Engineer: The binder covers a helical stretch and the neighbouring strands of a BolA family transcriptional regulator from Pseudomonadota. It is an antibody Fv, numbered sequentially along each chain.

The target is: MLHPEQVKSLIENVIPCEFVAVEGDGHHFFAQIVSAEFEGKNRLTRHRLIKDGLAAQLVSNELHALSISVAATPAEWAAKQSA

The starting Fv is: VH: EVQLVQSGAEVKKPGESLKISCKGSGYILPTLAIGWVRQMPGKGLEWMGLILLADSDTEYSPSFQGQVTISADKSITTAYLQWSSLKASDTAMYYCARLNPFTLPALDSWGQGTLVTVSS VL: DIVMTQTPLSSPVTLGQPASISCRSSQSVVNDFGVTYLSWLQQRPGQPPRLLIYEASNRASGVPDRFSGSGAGTDFTLKISRVEAEDVGVYYCMQTLGATATFGGGTKVEIK

Modelled complex:
């Protein structure tokens, strides 16, 4: 069973992240992810980038209930915070 | 398990507005995305864009940017496709399809389609 | 946009014989982790599309094993080992790697 801090570390191993926050109960996790690596990628591609990177770390069947609530660039994230 | 039910066929005149719907039922994942696909009579499939129901973030294919509006009401798990002023060239079958970008990379559930006919 | 080119446009097949459909992409549809963002859809007459194959070679749930997908990079193939009457319809390849998803032009399979 994974803890939110373990999930956060796994996400940070996929791509460089300016911000990652993970909440969850060991079975369902919710992640907010901010990364410059999302620049030029649509919403579907951003989610798939994270999914494929997590699967490459061989923990994907423990993370079948991960929800990505935010997948944003630093500029997009800053715009949301100042609105 | 997830079913997508679309609103019924529409017959409209050029210049009229229209909003069609796609309602999900059954178990709905928090990151459900709905894509819209156009099929003109006798033609192939065309990707129009998608919406994430949870936060109403949209993305449009360049060919459809500014031509249609994709929206959602997450409280009833429904996505919408909307035109402000229909053209005869909008006559087509419109499908919605489920995307779950985290579990499957593909359009694994499809609505039954909504036929839109625009003629004077 | 990544252009998807299908051949043939029409594939009339004798019942029980194999069919083969080609799909070529203008760019690689493989991501940095080696995952191939190529799917095959089937559209029977008068019906919505249905998913047959995802990630180039994985059959979707409920799809008979006479359907198989193969290929890598930019060249992909869908094969039907023995065509049955229920296989009549139009088949589309689709990529989801690029900024915008795109479909091939379709291949009509029919019984001659």
């Amino acid at each position: 069973m994974l803890h939110p801090e373990q999930v956060k570390s796994l996400i940070e191993n996929v791509i460089p992240c300016e911000f990652v926050a993970v909440e969850g109960d060991g079975h369902h996790f919710f992640a907010q992810i901010v990364s410059a690596e999302f620049e030029g990628k649509n919403r579907l591609t951003r989610h798939r980038l994270i999914k494929d990177g997590l699967a490459a770390q061989l923990v994907s069947n423990e993370l079948h209930a991960l929800s990505i609530s935010v997948a944003a660039t630093p500029a997009e994230w800053a715009a949301k915070q100042s609105a | 398990e997830v079913q997508l039910v679309q609103s019924g066929a529409e017959v409209k005149k050029p210049g009229e507005s229209l909003k069609i719907s796609c309602k999900g039922s059954g178990y709905i994942l928090p990151t459900l995305a709905i894509g819209w696909v156009r099929q003109m009579p006798g033609k192939g499939l065309e990707w129009m864009g998608l919406i994430l129901l949870a936060d109403s973030d949209t993305e449009y294919s360049p060919s459809f940017q500014g031509q249609v509006t994709i929206s959602a009401d997450k409280s009833i798990t429904t996505a919408y496709l909307q035109w402000s002023s229909l053209k005869a060239s909008d006559t087509a079958m419109y499908y919605c399809a489920r995307l779950n970008p985290f579990t499957l990379p593909a359009l694994d559930s499809w609505g039954q389609g909504t036929l839109v006919t625009v003629s004077s | 946009d990544i252009v998807m080119t299908q051949t043939p446009l029409s594939s009339p097949v004798t019942l029980g014989q194999p069919a083969s459909i080609s799909c070529r992409s203008s760019q690689s549809v493989v991501n940095d982790f080696g995952v191939t963002y190529l799917s095959w859809l089937q559209q029977r007459p008068g019906q919505p599309p249905r998913l047959l194959i995802y990630e180039a070679s994985n059959r979707a749930s409920g799809v008979p094993d006479r359907f198989s997908g193969s290929g890598a990079g930019t060249d992909f193939t869908l094969k039907i080992s023995r065509v049955e009457a229920e296989d009549v319809g139009v088949y589309y390849c689709m990529q989801t790697l690029g900024a915008t998803a795109t479909f091939g032009g379709g291949t009509k399979v029919e019984i001659k």

Analyst: All structures and outcomes here are computed from models of the interface, not measured. Residues without a chain label are the target's.

Engineer: What does heavy-chain T31→D + light-chain T96→F do?

Analyst: The threonines touch S67 and L44, respectively. The pair is predicted to strengthen binding and becomes the parent, the design that candidates build on. Aspartate forms a salt bridge with K51 and hydrogen bonds to S67 and the I68 backbone. Phenylalanine covers L44 while its backbone bonds to R48. Either replacement could explain the gain.

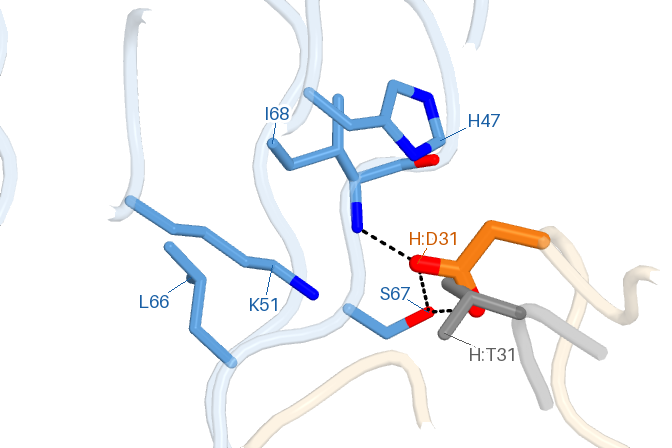
Heavy-chain T31→D near K51, S67 and I68, with the old side chain gray, the new orange and target residues blue. In every panel, a dashed line is a polar contact in that particular model; some don't hold up in repeat predictions, and the text doesn't count them.

Engineer: And light-chain F33→R + light-chain L97→S?

Analyst: The phenylalanine lies against D52 and G53, and the leucine's backbone bonds to R48. This candidate scores level with the parent, which stays. Arginine still touches G53, and serine keeps the backbone bond, which may suffice.

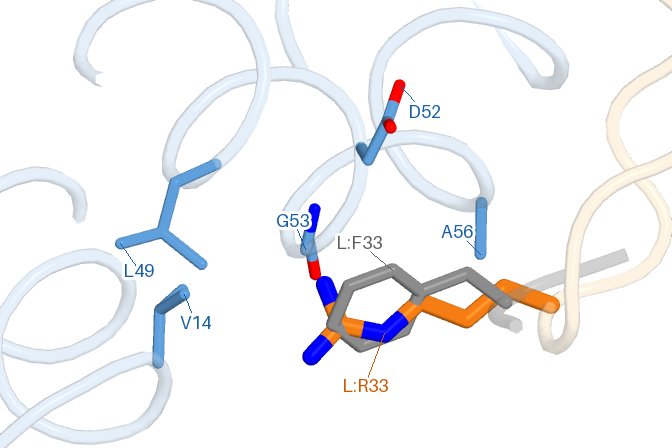
Light-chain F33→R near D52 and G53.

Engineer: What about heavy-chain L104→I?

Analyst: This leucine has no stable contact. Predicted binding holds steady, so it stays. Isoleucine makes no lasting contact either, probably why the swap matters little.

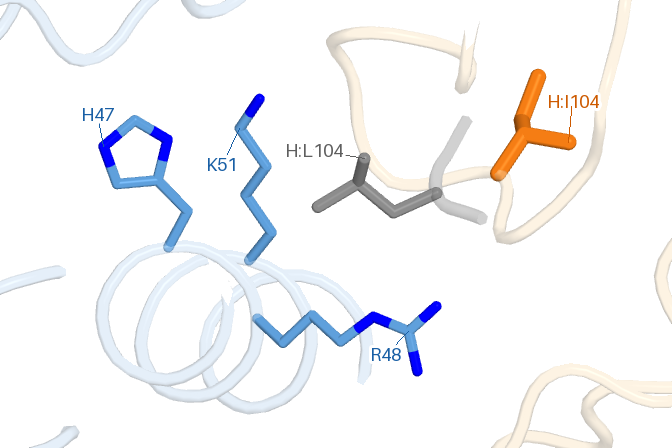
Heavy-chain L104→I near H47, R48 and K51.

Engineer: Heavy-chain P30→V?

Analyst: Proline rests on the target's F30, S67 and S69. Expected affinity is similar, and proline stays. Valine reaches only S69, and the K51 salt bridge disappears, so the contacts don't explain the tie.

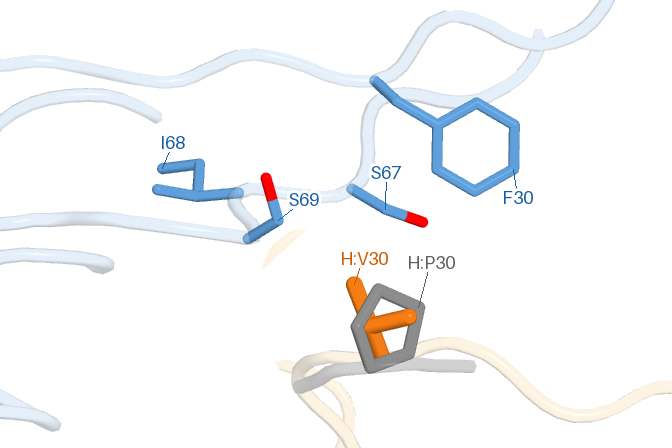
Heavy-chain P30→V near the target's F30, S67 and S69.

Engineer: How does heavy-chain D31→S + heavy-chain L104→E fare?

Analyst: The aspartate engages K51, S67 and I68, while the leucine has no steady partner. The calculation shows no preference, so the parent stands. Serine hydrogen-bonds to H47 and heavy-chain F102 reaches I50, perhaps compensating. Glutamate finds no partner.

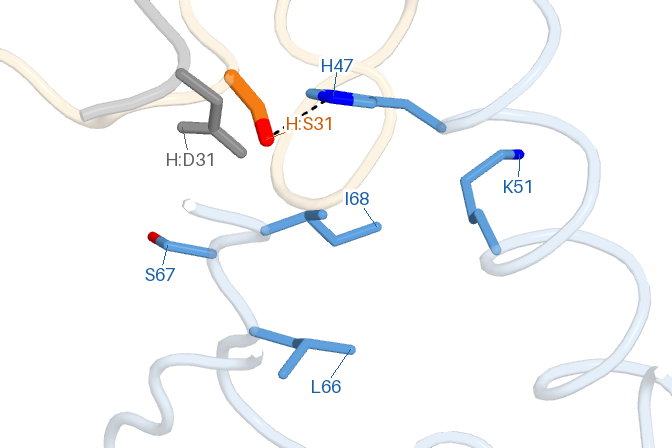
Heavy-chain D31→S near H47, K51 and S67.

Engineer: Light-chain L97→Y?

Analyst: Leucine bonds to R48 through its backbone. Predicted binding hardly moves, and leucine stays. Tyrosine only grazes R48, suggesting that the side chain here contributes little.

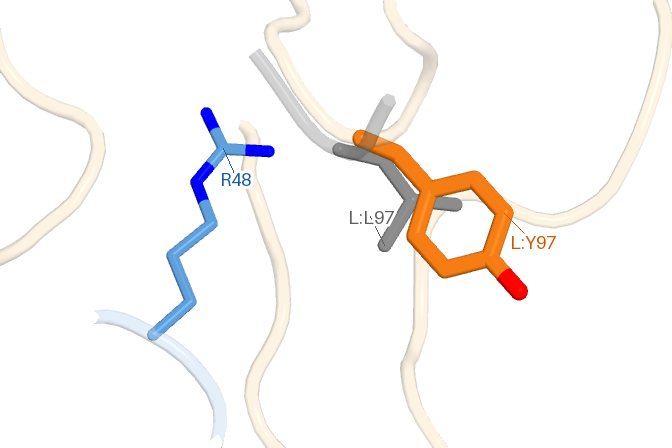
Light-chain L97→Y near R48.

Engineer: What of heavy-chain D31→T + light-chain Y37→F?

Analyst: The aspartate holds K51, S67 and I68, and the tyrosine lies against R48 and hydrogen-bonds to D52. The pair is predicted to weaken binding greatly and is dropped. Its placement is too uncertain to read contacts. Losing both the charge facing K51 and the hydroxyl facing D52 is a plausible cause.

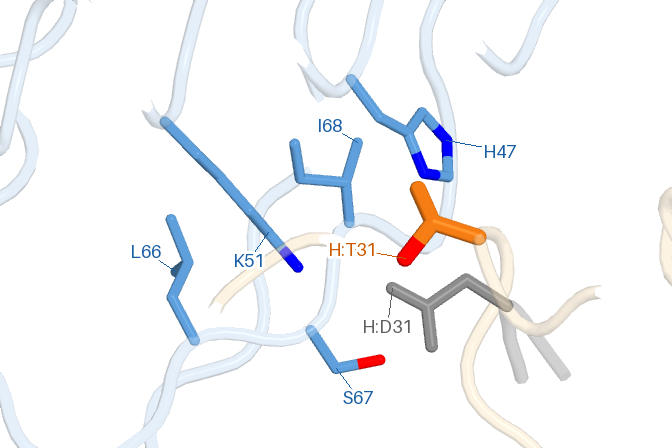
Heavy-chain D31→T, laid onto the parent's pose, near K51, S67 and I68.

Engineer: Heavy-chain F102→W + heavy-chain L104→W?

Analyst: In CDR-H3, the phenylalanine brushes K51 and L66, and the leucine lacks a stable contact. Expected affinity is about unchanged, so neither is kept. The first tryptophan spans L63 through L66 and bonds to the H64 backbone, and the second meets L44 and R48. Other residues gain or lose L44, so the bulk may mostly redistribute packing.

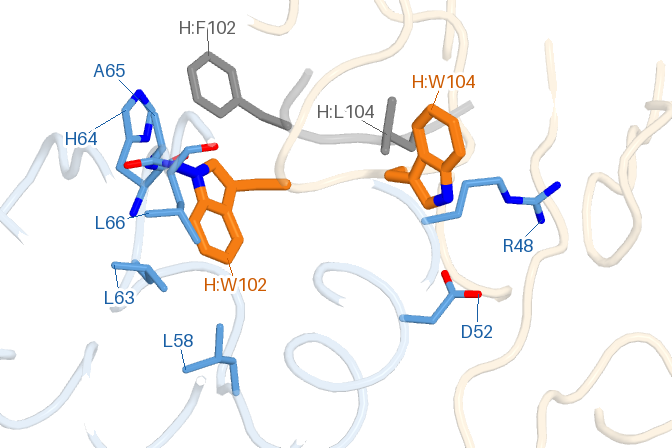
Heavy-chain F102→W + heavy-chain L104→W near R48, H64 and L66.

Engineer: And heavy-chain Y27→D?

Analyst: Tyrosine touches H28 and hydrogen-bonds to it. The candidate scores alongside the parent, which stays. Aspartate makes no steady contact, suggesting that this interaction is dispensable.

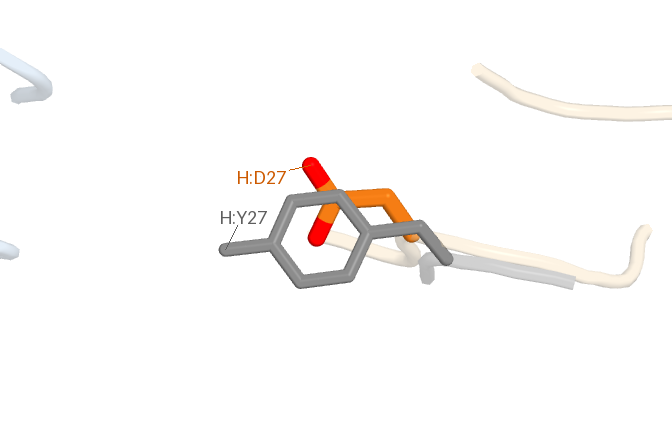
Heavy-chain Y27→D, with the old binder laid onto the new pose and no target residue close enough to draw.

Engineer: Heavy-chain L29→Y + light-chain L97→T?

Analyst: The first leucine skims S67, and the second's backbone bonds to R48. The calculation is indifferent, so both remain. Tyrosine reaches H28 and S67, and threonine preserves the bond, but light-chain Y37 leaves R48, possibly cancelling any gain.

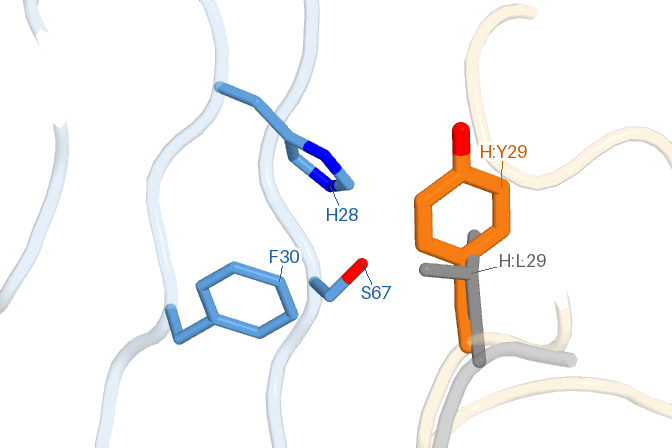
Heavy-chain L29→Y near H28 and S67.

Engineer: What happens with heavy-chain P105→T + light-chain G98→Q?

Analyst: In the parent, the proline has no firm contact and the glycine just grazes R48. This pair is expected to enhance affinity and becomes the parent. Neither new residue adds a contact, but the backbone of heavy-chain L104 now bonds to R48. An adjustment of CDR-H3 may be responsible, though neither replacement can take sole credit.

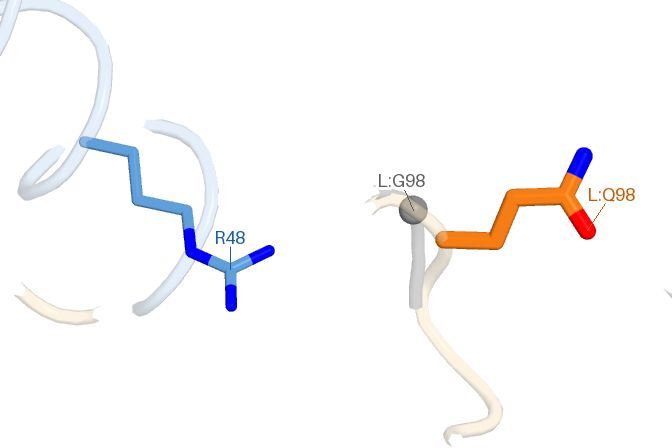
Light-chain G98→Q near R48.

Engineer: Heavy-chain A33→F?

Analyst: This CDR-H1 alanine makes no steady contact. The replacement is predicted to boost binding and is carried forward. Phenylalanine settles against R43, L44 and H47, and heavy-chain D57 gains a salt bridge to R43. The ring probably fills space along the helix that a methyl group cannot reach.

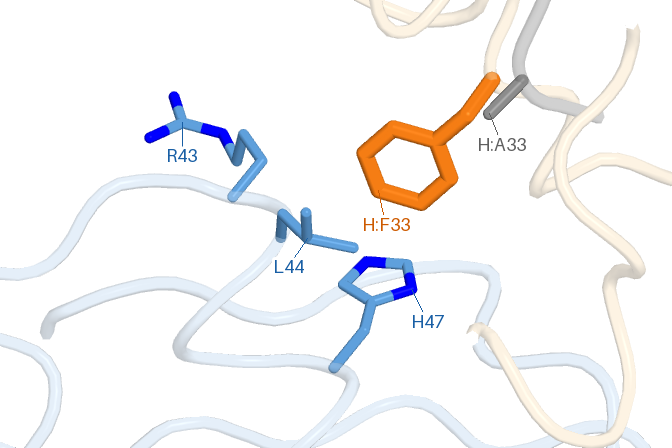
Heavy-chain A33→F near R43, L44 and H47.

Engineer: And heavy-chain F33→W + light-chain F96→L?

Analyst: Both rings touch L44, and the first also meets R43 and H47. This candidate scores far below the parent and is dropped. Tryptophan keeps those partners, but the new leucine retains only the backbone bond to R48. Heavy-chain L99 also loses L44, and heavy-chain D57 loses its salt bridge. Crowding by tryptophan, poorer coverage of L44, or both could be responsible.

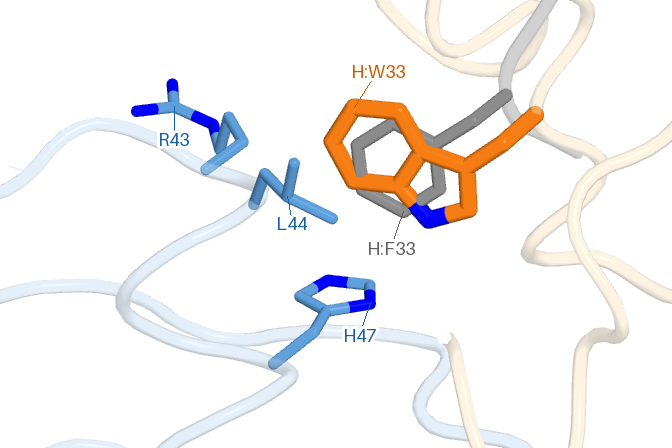
Heavy-chain F33→W near R43, L44 and H47.

Engineer: Light-chain V35→N?

Analyst: Valine sits against D52. Predicted affinity is comparable, and valine stays. Asparagine hydrogen-bonds to D52 while light-chain F33 loses L49, apparently an even trade.

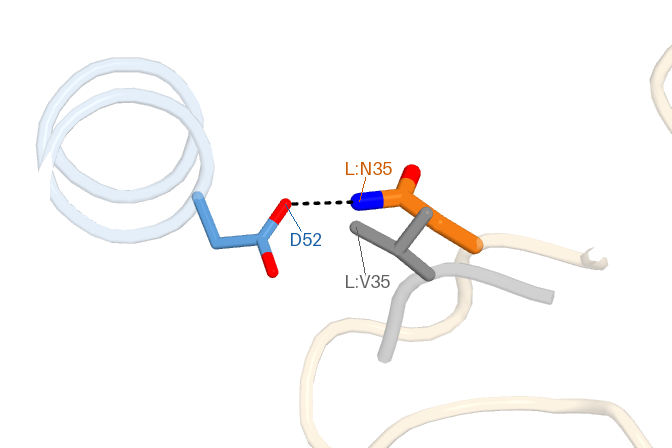
Light-chain V35→N near D52.

Engineer: How about light-chain F33→N?

Analyst: The ring covers L49, D52 and G53. No real change in binding is predicted, so the parent stands. Asparagine touches only D52, and the K51 salt bridge is lost, which suggests that neither ring nor bridge is essential.

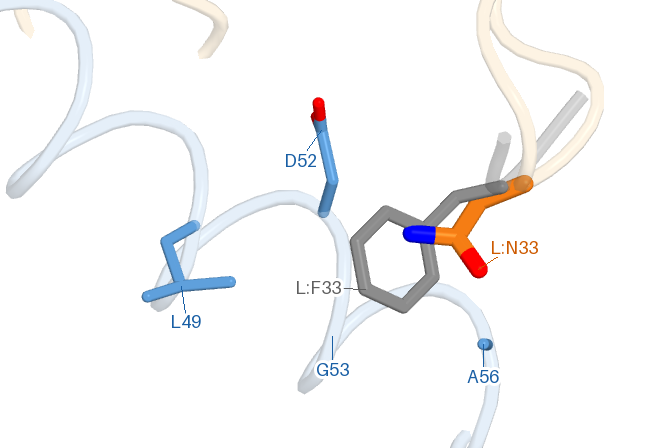
Light-chain F33→N near L49, D52 and G53.

Engineer: Light-chain N31→S + light-chain Q98→G?

Analyst: The asparagine hydrogen-bonds to D52, and the glutamine has no steady partner. The calculation gives a tie, leaving the parent in place. Serine keeps the D52 bond, and glycine's backbone bonds to R48, perhaps offsetting lost salt bridges to K51 and R43.

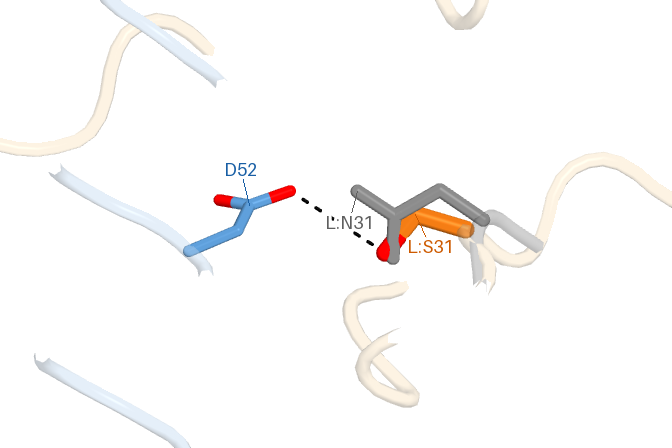
Light-chain N31→S near D52.

Engineer: What does heavy-chain L52→V + light-chain Y37→G do?

Analyst: The leucine touches R43, and the tyrosine engages R48 and D52. The pair is expected to reduce affinity and is set aside. Valine still meets R43, but glycine contacts nothing, and heavy-chain D57 loses its salt bridge. The missing tyrosine is a likely cause, though its effect isn't isolated.

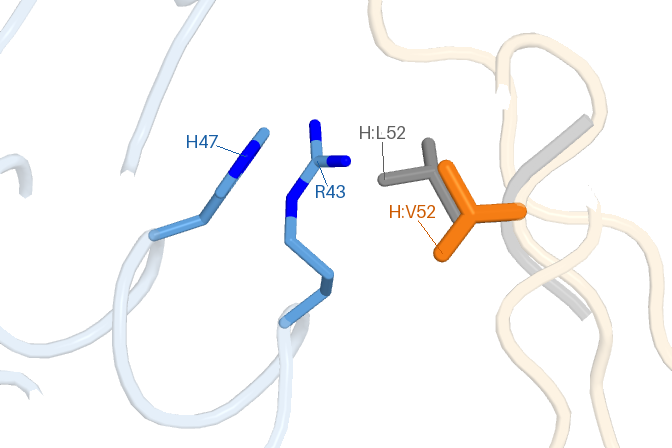
Heavy-chain L52→V near R43 and H47.

Engineer: Heavy-chain F102→G + light-chain N31→S?

Analyst: The phenylalanine now touches H28, A65 and L66, and the asparagine bonds to D52. Predicted binding is much the same, so the parent remains. Glycine's backbone bonds to K51, possibly making up for the ring, and serine still bonds to D52.

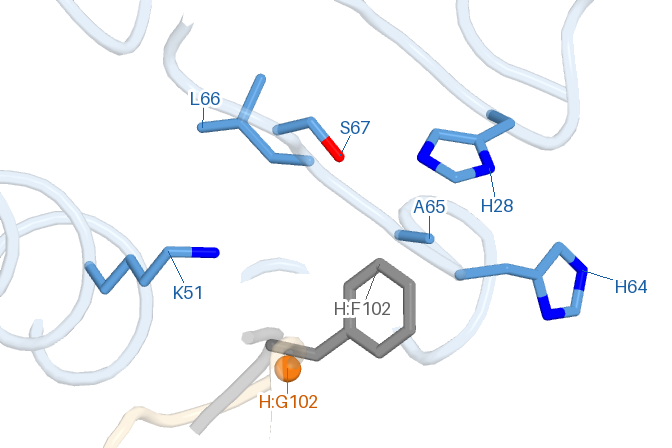
Heavy-chain F102→G near H28, K51, A65 and L66.

Engineer: Which design comes out best?

Analyst: The one carrying heavy-chain T31→D + A33→F + P105→T and light-chain T96→F + G98→Q. It scores far above the start, with a confidently predicted interface.

Its sequence is: VH: EVQLVQSGAEVKKPGESLKISCKGSGYILPDLFIGWVRQMPGKGLEWMGLILLADSDTEYSPSFQGQVTISADKSITTAYLQWSSLKASDTAMYYCARLNPFTLTALDSWGQGTLVTVSS VL: DIVMTQTPLSSPVTLGQPASISCRSSQSVVNDFGVTYLSWLQQRPGQPPRLLIYEASNRASGVPDRFSGSGAGTDFTLKISRVEAEDVGVYYCMQFLQATATFGGGTKVEIK

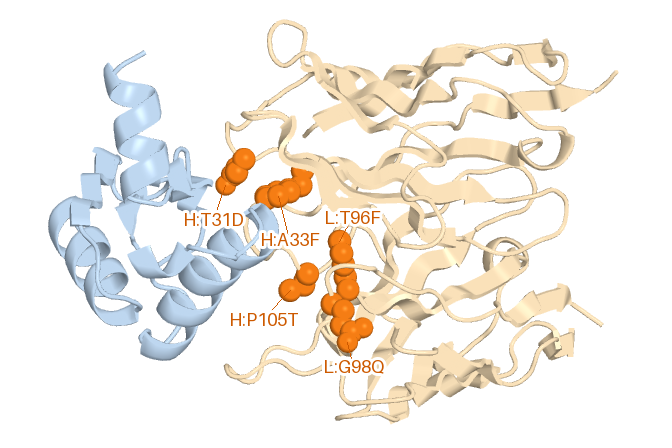
The whole final complex, with the target pale blue, the binder pale orange and side chains that differ from the start as orange spheres.

Engineer: So what does this target want from a binder?

Analyst: The predictions favor aromatic packing around L44, flanked by polar partners for the helix's charges. Phenylalanine at heavy-chain 33 has the clearest support. Light-chain F96 and heavy-chain D31, which faces K51, are favored as a pair, as are heavy-chain T105 and light-chain Q98. Heavy-chain D55 and D57 pair with R43, backbone groups hold R48, and light-chain Y37 spans R48 and D52.

Avoid combinations that remove that tyrosine or alter both rings around L44. Heavy-chain 27, 30 and 102 and light-chain 33, 35 and 97 appear tolerant, and extra bulk toward the strands brings no predicted gain.